The target is a formiminotransferase-containing protein from an Elusimicrobiota bacterium, and the sequence used here may be a single domain of it.

Target sequence: MGLVECVPNFSEGQNDEVISQITNAMGSVKGIKILDIEKDPNHNRCVISFVGSEDVVVEAAFKGIKKSI

The binder is an antibody Fv, with each chain numbered sequentially as shown.

Starting design: VH: EVQLEESGPELVKPGASVKISCKASGYNITEYTMNWLRQKPGQGLEWIGWVRSILENYNEKFKDKATLTADTSSSIVYMHLSSLTSDDNAVYFCTRDNDDGAIEYWGEGTLLTVSS VL: DILMTQTPLSLPVSLGDQASISCRSSQSLETIFGNSGLEWYLQKPGQSPTLLIYKASNRASGVPDRFSGSGSGTDFTLKISRVEAEDLGVYYCFQDRYQPETFGAGTKLEVK

Predicted complex (target, then binder):
Amino acid sequence: MGLVECVPNFSEGQNDEVISQITNAMGSVKGIKILDIEKDPNHNRCVISFVGSEDVVVEAAFKGIKKSI
Amino acid sequence: EVQLEESGPELVKPGASVKISCKASGYNITEYTMNWLRQKPGQGLEWIGWVRSILENYNEKFKDKATLTADTSSSIVYMHLSSLTSDDNAVYFCTRDNDDGAIEYWGEGTLLTVSS
Amino acid sequence: DILMTQTPLSLPVSLGDQASISCRSSQSLETIFGNSGLEWYLQKPGQSPTLLIYKASNRASGVPDRFSGSGSGTDFTLKISRVEAEDLGVYYCFQDRYQPETFGAGTKLEVK
């Protein structure tokens, strides 16, 4: 079972607390490693890169999306 | 066929560091998550962290105590423990997860004794 | 961190009895796939733990069918239908849904 990198975008680029909440939710899933957080305040967007196995990354993506709503 | 061979017991002085090894055979260590756990005398189990390929992650409790590395060419994973005290007295296990994330294979454990 | 609460902490039995061990998690362990990241391990004296049950109810290879796991969400149970001498030791529940992965405190199954 191989490792998969995911690079989702979220509609928050300015509020560090919100970005941290999203990142922590995704990183809380077992087997996930957060690799990078890129902010784009001008477009109010961030990119959170993470890695894990196929099922684990799906769980983490769901947690991130759920936290961002 | 899967085997995890831990390095032998360690007796060390307070303040020292130690590097515990786990030789894995029967599989490619880049394809499975391996863990380190500890068990203090007469107590339960604590998860320290995982390593997979070139990635590692830690229980926050152990972030300043333990460093996990892997040598994929030799199929050995390592745990370096620093600034040892008697609180670090424990048996340390290396383990491998199965495809479902459960800990299927366990090393025999490495007894660490920090002299008081 | 997810707190895992096992009850009882000590379970004295006669051989041949049924035994039941409870594990409760401080948060739901259910994944989006509908399974739960909950395992049971047995540690016999002087040995490494061995896997009994994974995903709450699946027996690991070689585990006798007198062992069964049940539960979902936050409440889980391990049952042993007829305790044998080889079953004595400490039973741990373990969650692998969230980092840091955490164990229960253990339940010692012993002869009364």

The site on the target includes the stretch from G27 to K33, a helical face bearing D55, V58, E59, F62 and K63, and a patch around M1, L3 and V51. Every structure and outcome below is computed, not measured. Each design is compared with the template, the best design so far, which is initially the starting one.

Q: Might the light-chain T31K variant be expected to bind the target more poorly?

A: Yes, poorer binding is expected. This CDR-L1 threonine only grazes target E59. Lysine might seem a natural partner for that acid, but the variant cannot be placed on the target with confidence, so no contacts explain the drop. The template keeps threonine.

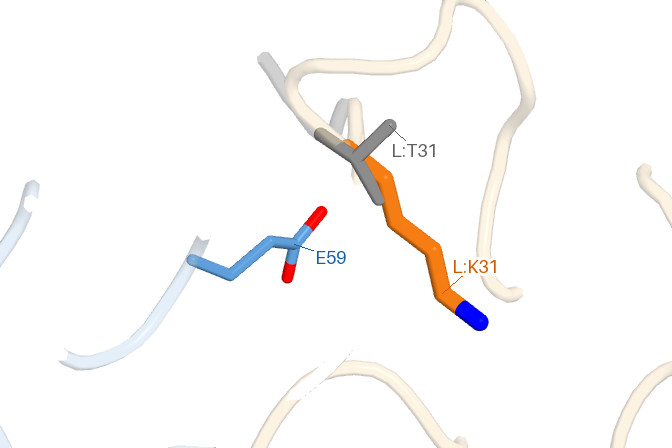
Light-chain T31K near target E59, with the old side chain gray, the new one orange and target residues blue. Here and below, any dashes link polar atoms that lie close in one sampled model; only those that persist from model to model count as bonds in the text.

Q: Does the variant with heavy-chain T33E/I103V and light-chain R97L hold on to the target more tightly?

A: Seemingly yes, by prediction, and it becomes the template. In CDR-L3, arginine forms a salt bridge with target E59 but also sits near the like charge of target K63. Leucine packs against E59 and keeps the backbone hydrogen bond to target K30, so relief of repulsion may outweigh the lost bridge.

Heavy-chain E33 brushes target K30 and G31, where threonine had no steady contact, and heavy-chain position 103 has none with either residue. Light-chain Q99 gains a hydrogen bond to the target G31 backbone. The substitutions arrive together, so none can take the credit alone.

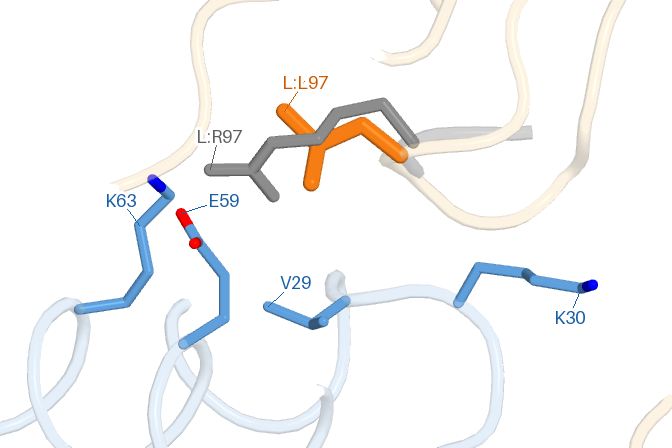
Light-chain R97L with target V29, K30, E59 and K63.

Q: Real talk, is light-chain D96S bad news for binding?

A: No, good news: predicted binding rises, and serine joins the template. Both residues only skim target K30 from CDR-L3, so the contacts do not explain the gain. Possibly an acid that forms no salt bridge costs more to shield from water than a small, neutral side chain does.

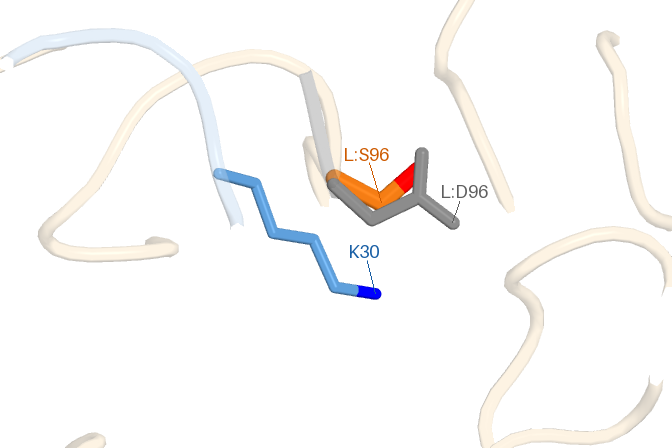
Light-chain D96S beside target K30.

Q: Is light-chain Q99N something I'd regret ordering, binding-wise?

A: Probably; modelled binding gets worse, and glutamine stays. From CDR-L3, glutamine hydrogen-bonds to the backbone of target G27, V29, G31 and I32 and packs against S28, V29 and K30. Asparagine retains only the backbone-to-backbone bond with target S28. It offers the same amide on a side chain one carbon shorter, which apparently cannot reach into the loop.

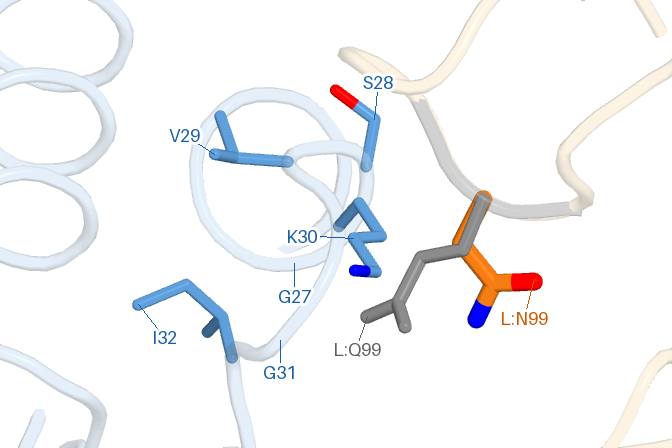
Light-chain Q99N with target G27, S28, V29, K30, G31 and I32.

Q: Is the light-chain F33Y variant worse at binding than the template?

A: No, they are predicted to be comparable, and the template is unchanged. The CDR-L1 phenylalanine lies against target D55 and V58. Tyrosine trades that packing for a hydrogen bond to the D55 backbone, while heavy-chain E31 picks up a backbone bond with target M1. The gains and losses seem to cancel.

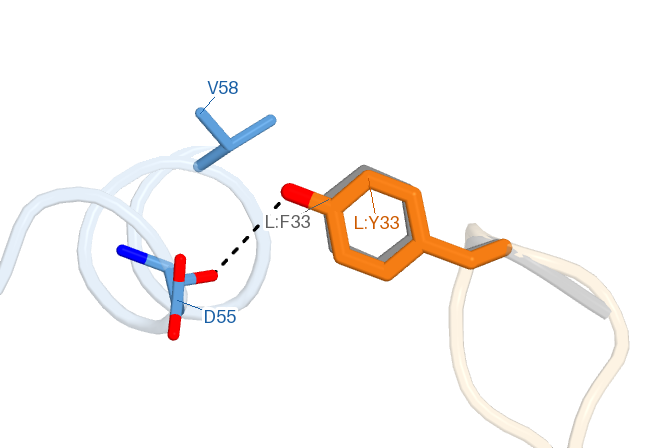
Light-chain F33Y with target D55 and V58.

Q: Does light-chain T31I make the binder–target association less stable?

A: Yes, the computed association is far less stable, so threonine remains. Isoleucine grazes target E59 just as threonine does, but its neighbours suffer: light-chain I32 loses its packing on target V58, and light-chain F33 its packing on target D55. Both lysine and isoleucine are bulkier than threonine and lack its hydroxyl, which suggests that this position helps shape CDR-L1.

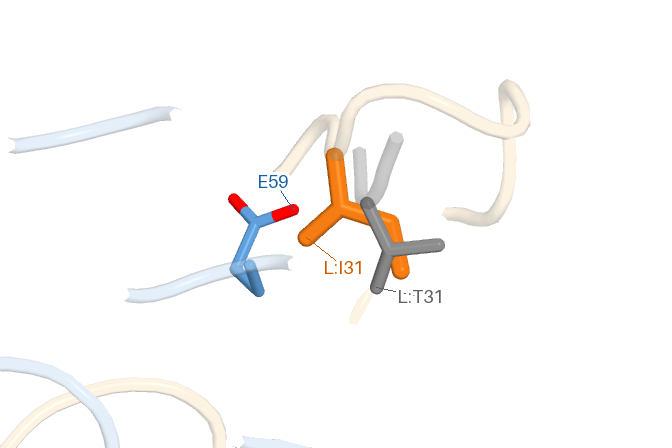
Light-chain T31I near target E59.

Q: Might the light-chain I32V variant be expected to bind the target more poorly?

A: No; predicted binding is similar, and the template keeps isoleucine. Valine preserves the backbone hydrogen bond to target E59 and the packing on E59 and F62, but no longer reaches V58. The backbone bond between heavy-chain E31 and target M1 appears again. A slightly smaller branched hydrophobe evidently serves this helical face about as well.

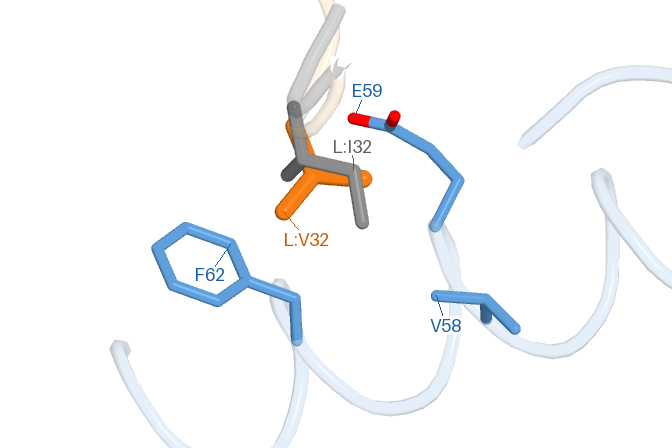
Light-chain I32V with target V58, E59 and F62.

Q: Does the variant with heavy-chain E56T and light-chain F33E/L97I hold on to the target more tightly?

A: Seemingly not; its predicted grip loosens greatly, and it is set aside. No reliable bound arrangement emerges, so only the old contacts offer clues. Threonine cannot reproduce the salt bridge from heavy-chain E56 to target K33. Glutamate at light-chain 33 would put an acid where a ring meets target D55 and V58. Isoleucine at light-chain 97 branches close to a backbone that bonds to target K30. Any of these could contribute.

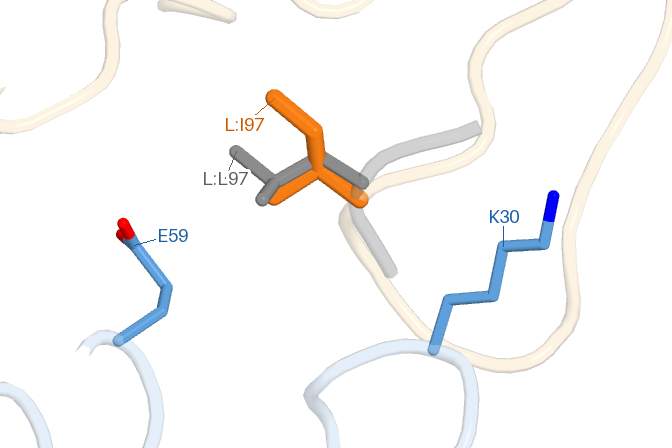
Light-chain L97I laid onto the earlier design's pose, with target K30 and E59.

Q: Real talk, is heavy-chain R52P bad news for binding?

A: Yes, modelled binding suffers badly, and arginine is retained. In CDR-H2, arginine hydrogen-bonds to the target M1 backbone and packs on target L3, whereas proline merely rests against M1. Heavy-chain L55 also loses its packing on target V51, and heavy-chain E56 and G101 lose their backbone bonds to target K33 and K30, respectively. A new salt bridge from heavy-chain E33 to target K30 does not compensate. Losses this widespread suggest that proline distorts the loop.

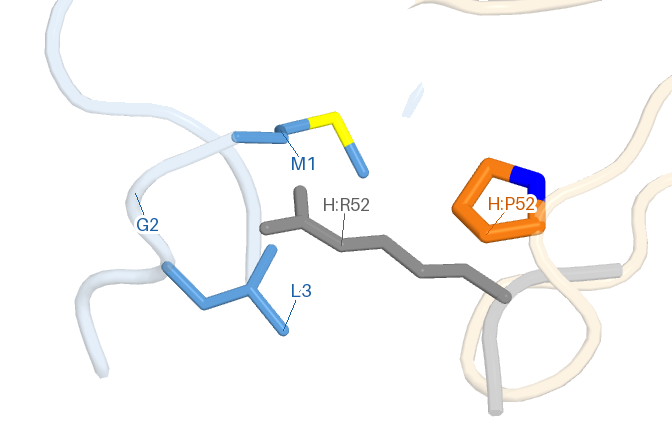
Heavy-chain R52P with target M1, G2 and L3.

Q: Is heavy-chain Y32S with light-chain F33N/S96G something I'd regret ordering, binding-wise?

A: Probably; binding is predicted to get worse, so the template stands. Asparagine at light-chain 33 has no steady contact where the ring covered target D55 and V58. Heavy-chain position 32 has none before or after, and light-chain 96 still only skims target K30.

Light-chain Y98 gains packing on target V29, but light-chain I32 slips off target V58, light-chain L97 slips off target E59, and heavy-chain G101 loses its bond to target K30. Losing the ring is a plausible cause, though this design does not isolate it.

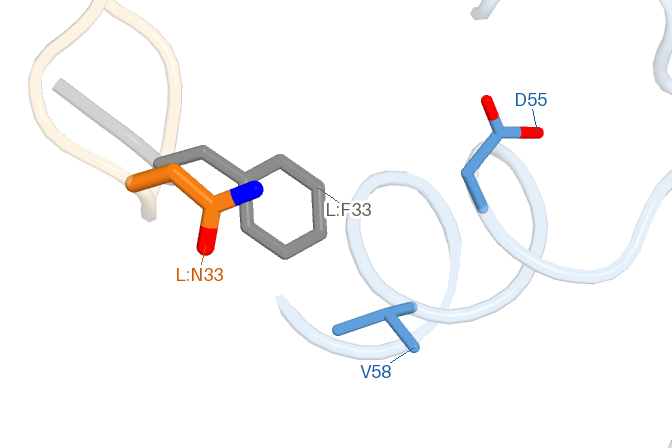
Light-chain F33N with target D55 and V58.

Q: Is the heavy-chain E56D variant worse at binding than the template?

A: No, it is predicted to be better, and it becomes the template. Aspartate keeps both the salt bridge and the backbone hydrogen bond from CDR-H2 to target K33, and heavy-chain E31 gains its backbone bond with target M1. That bond also appears in designs that merely tie, so it is unlikely to be the whole explanation. The shorter acid may hold the lysine with less flexibility to give up.

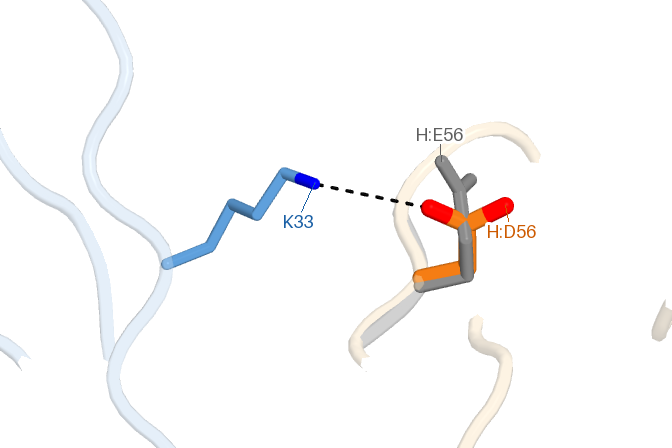
Heavy-chain E56D with target K33.

Q: Does light-chain E101A make the binder–target association less stable?

A: No, the computed association becomes more stable, and alanine is carried forward. Both side chains pack against target K30 from CDR-L3, and heavy-chain G101 actually loses its backbone bond to that lysine, so the contacts give no clear reason. The glutamate forms no salt bridge with K30, which already pairs with heavy-chain D97. As at light-chain 96, shedding a spare acid may help.

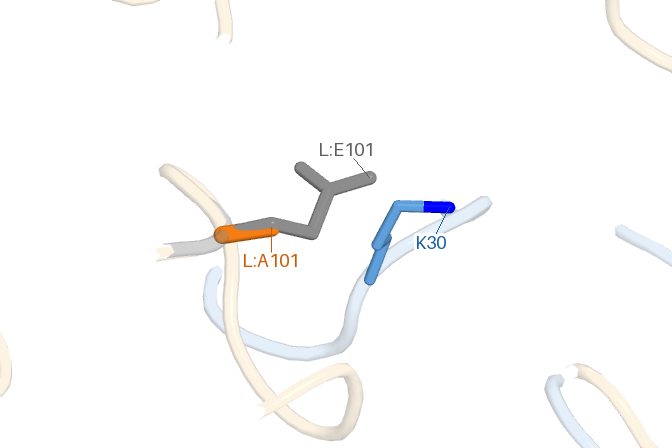
Light-chain E101A beside target K30.

Q: Might the heavy-chain Y32N variant be expected to bind the target more poorly?

A: No; binding should be similar according to the prediction, and tyrosine stays. In the current template this CDR-H1 ring packs on target M1, which asparagine hardly touches. That packing appears to contribute little.

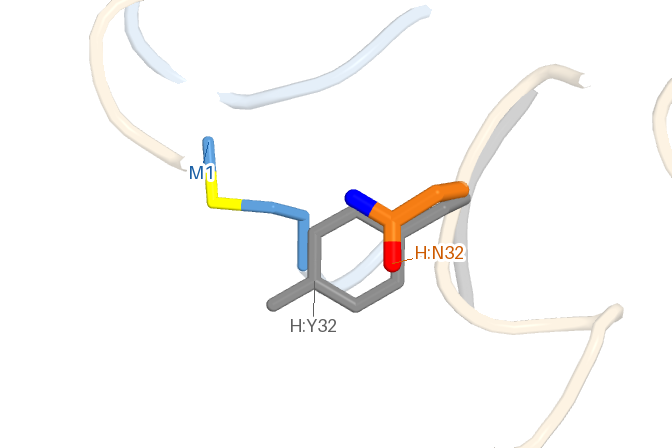
Heavy-chain Y32N near target M1.

Q: Does the heavy-chain D97L variant hold on to the target more tightly?

A: Seemingly not; its modelled grip is far looser, and the template keeps aspartate. This CDR-H3 acid forms the salt bridge to target K30. With leucine, the binder has no dependable placement on the target. The likely reason is that a hydrocarbon side chain leaves the lysine's charge without its partner.

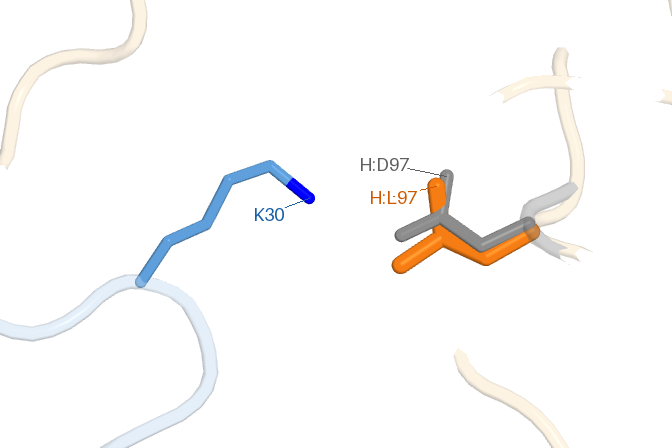
Heavy-chain D97L laid onto the earlier design's pose, with target K30.

Q: Real talk, is light-chain E30N/F33L/Y98L bad news for binding?

A: Yes, predicted binding falls sharply, and none of these is kept. Light-chain position 30 only brushes target E59 either way. Leucine at light-chain 33 still meets target D55 but misses V58. Leucine at light-chain 98 packs on target S28 and K63 but cannot make tyrosine's hydrogen bond to K63. Light-chain Q99 also loses its bond to the target G31 backbone. The blame cannot be assigned to one substitution.

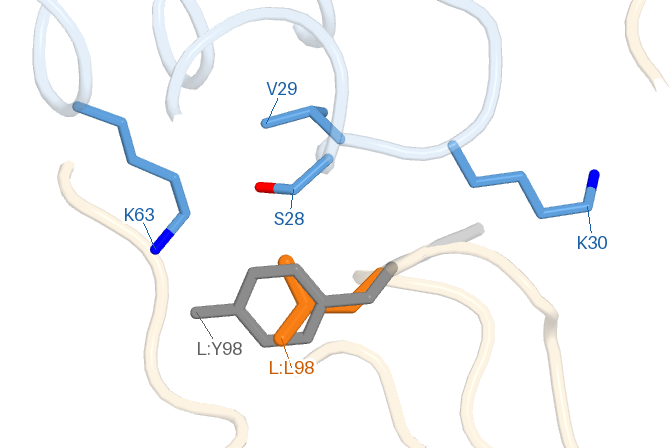
Light-chain Y98L with target S28, V29, K30 and K63.

Q: Is light-chain Y98S something I'd regret ordering, binding-wise?

A: Probably; computed binding gets much worse, so tyrosine remains. Serine makes only glancing contact with target S28 and K30, giving up both the packing on S28 and K63 and the hydrogen bond to K63. Serine has a hydroxyl without the reach, and leucine has bulk without the hydroxyl, which suggests that this CDR-L3 position benefits from both.

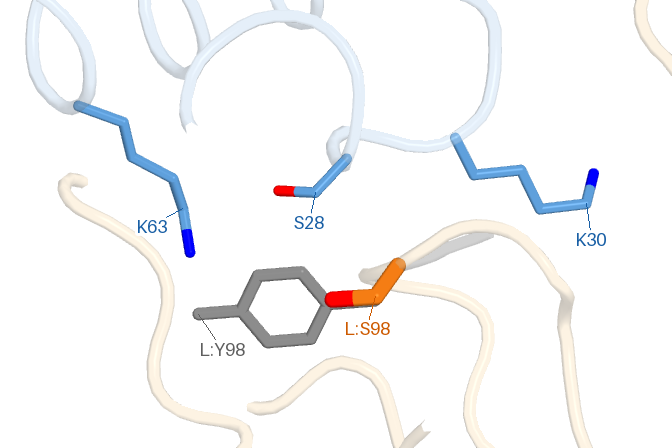
Light-chain Y98S with target S28, K30 and K63.

The best design overall carries heavy-chain T33E/E56D/I103V and light-chain D96S/R97L/E101A. It is predicted to bind far better than the starting design, and its interface is modelled with confidence.

Final design: VH: EVQLEESGPELVKPGASVKISCKASGYNITEYEMNWLRQKPGQGLEWIGWVRSILDNYNEKFKDKATLTADTSSSIVYMHLSSLTSDDNAVYFCTRDNDDGAVEYWGEGTLLTVSS VL: DILMTQTPLSLPVSLGDQASISCRSSQSLETIFGNSGLEWYLQKPGQSPTLLIYKASNRASGVPDRFSGSGSGTDFTLKISRVEAEDLGVYYCFQSLYQPATFGAGTKLEVK

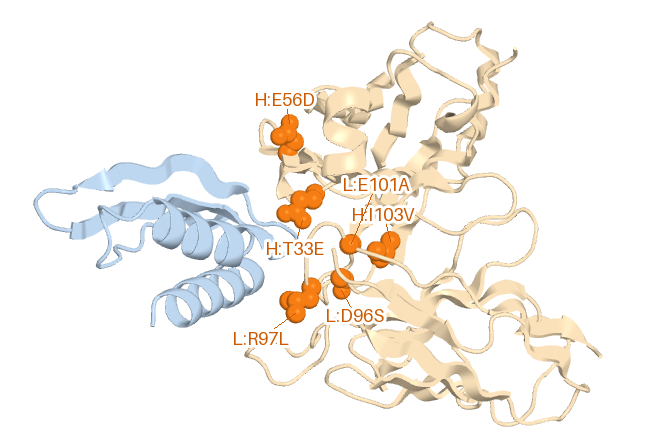
The whole final complex, with the target pale blue, the binder pale orange and side chains that differ from the start as orange spheres.

The predictions favor a binder built around target K30 and its loop. Heavy-chain 97 needs an acid to pair with that lysine, and light-chain 99 needs glutamine's length to reach the surrounding backbone. Nearby, light-chain 96 and 101 do better with serine and alanine than with additional acids. Target K33 is best served by aspartate at heavy-chain 56, and the M1 and L3 patch by arginine at heavy-chain 52.

On the helical face, the predictions favor isoleucine or valine at light-chain 32, an aromatic ring at light-chain 33, and tyrosine at light-chain 98 for target S28 and K63. Leucine fits at light-chain 97, though it is never tested alone. The changes to avoid are lysine or isoleucine at light-chain 31, proline at heavy-chain 52, loss of the acid at heavy-chain 97, and shorter side chains at light-chain 98 and 99.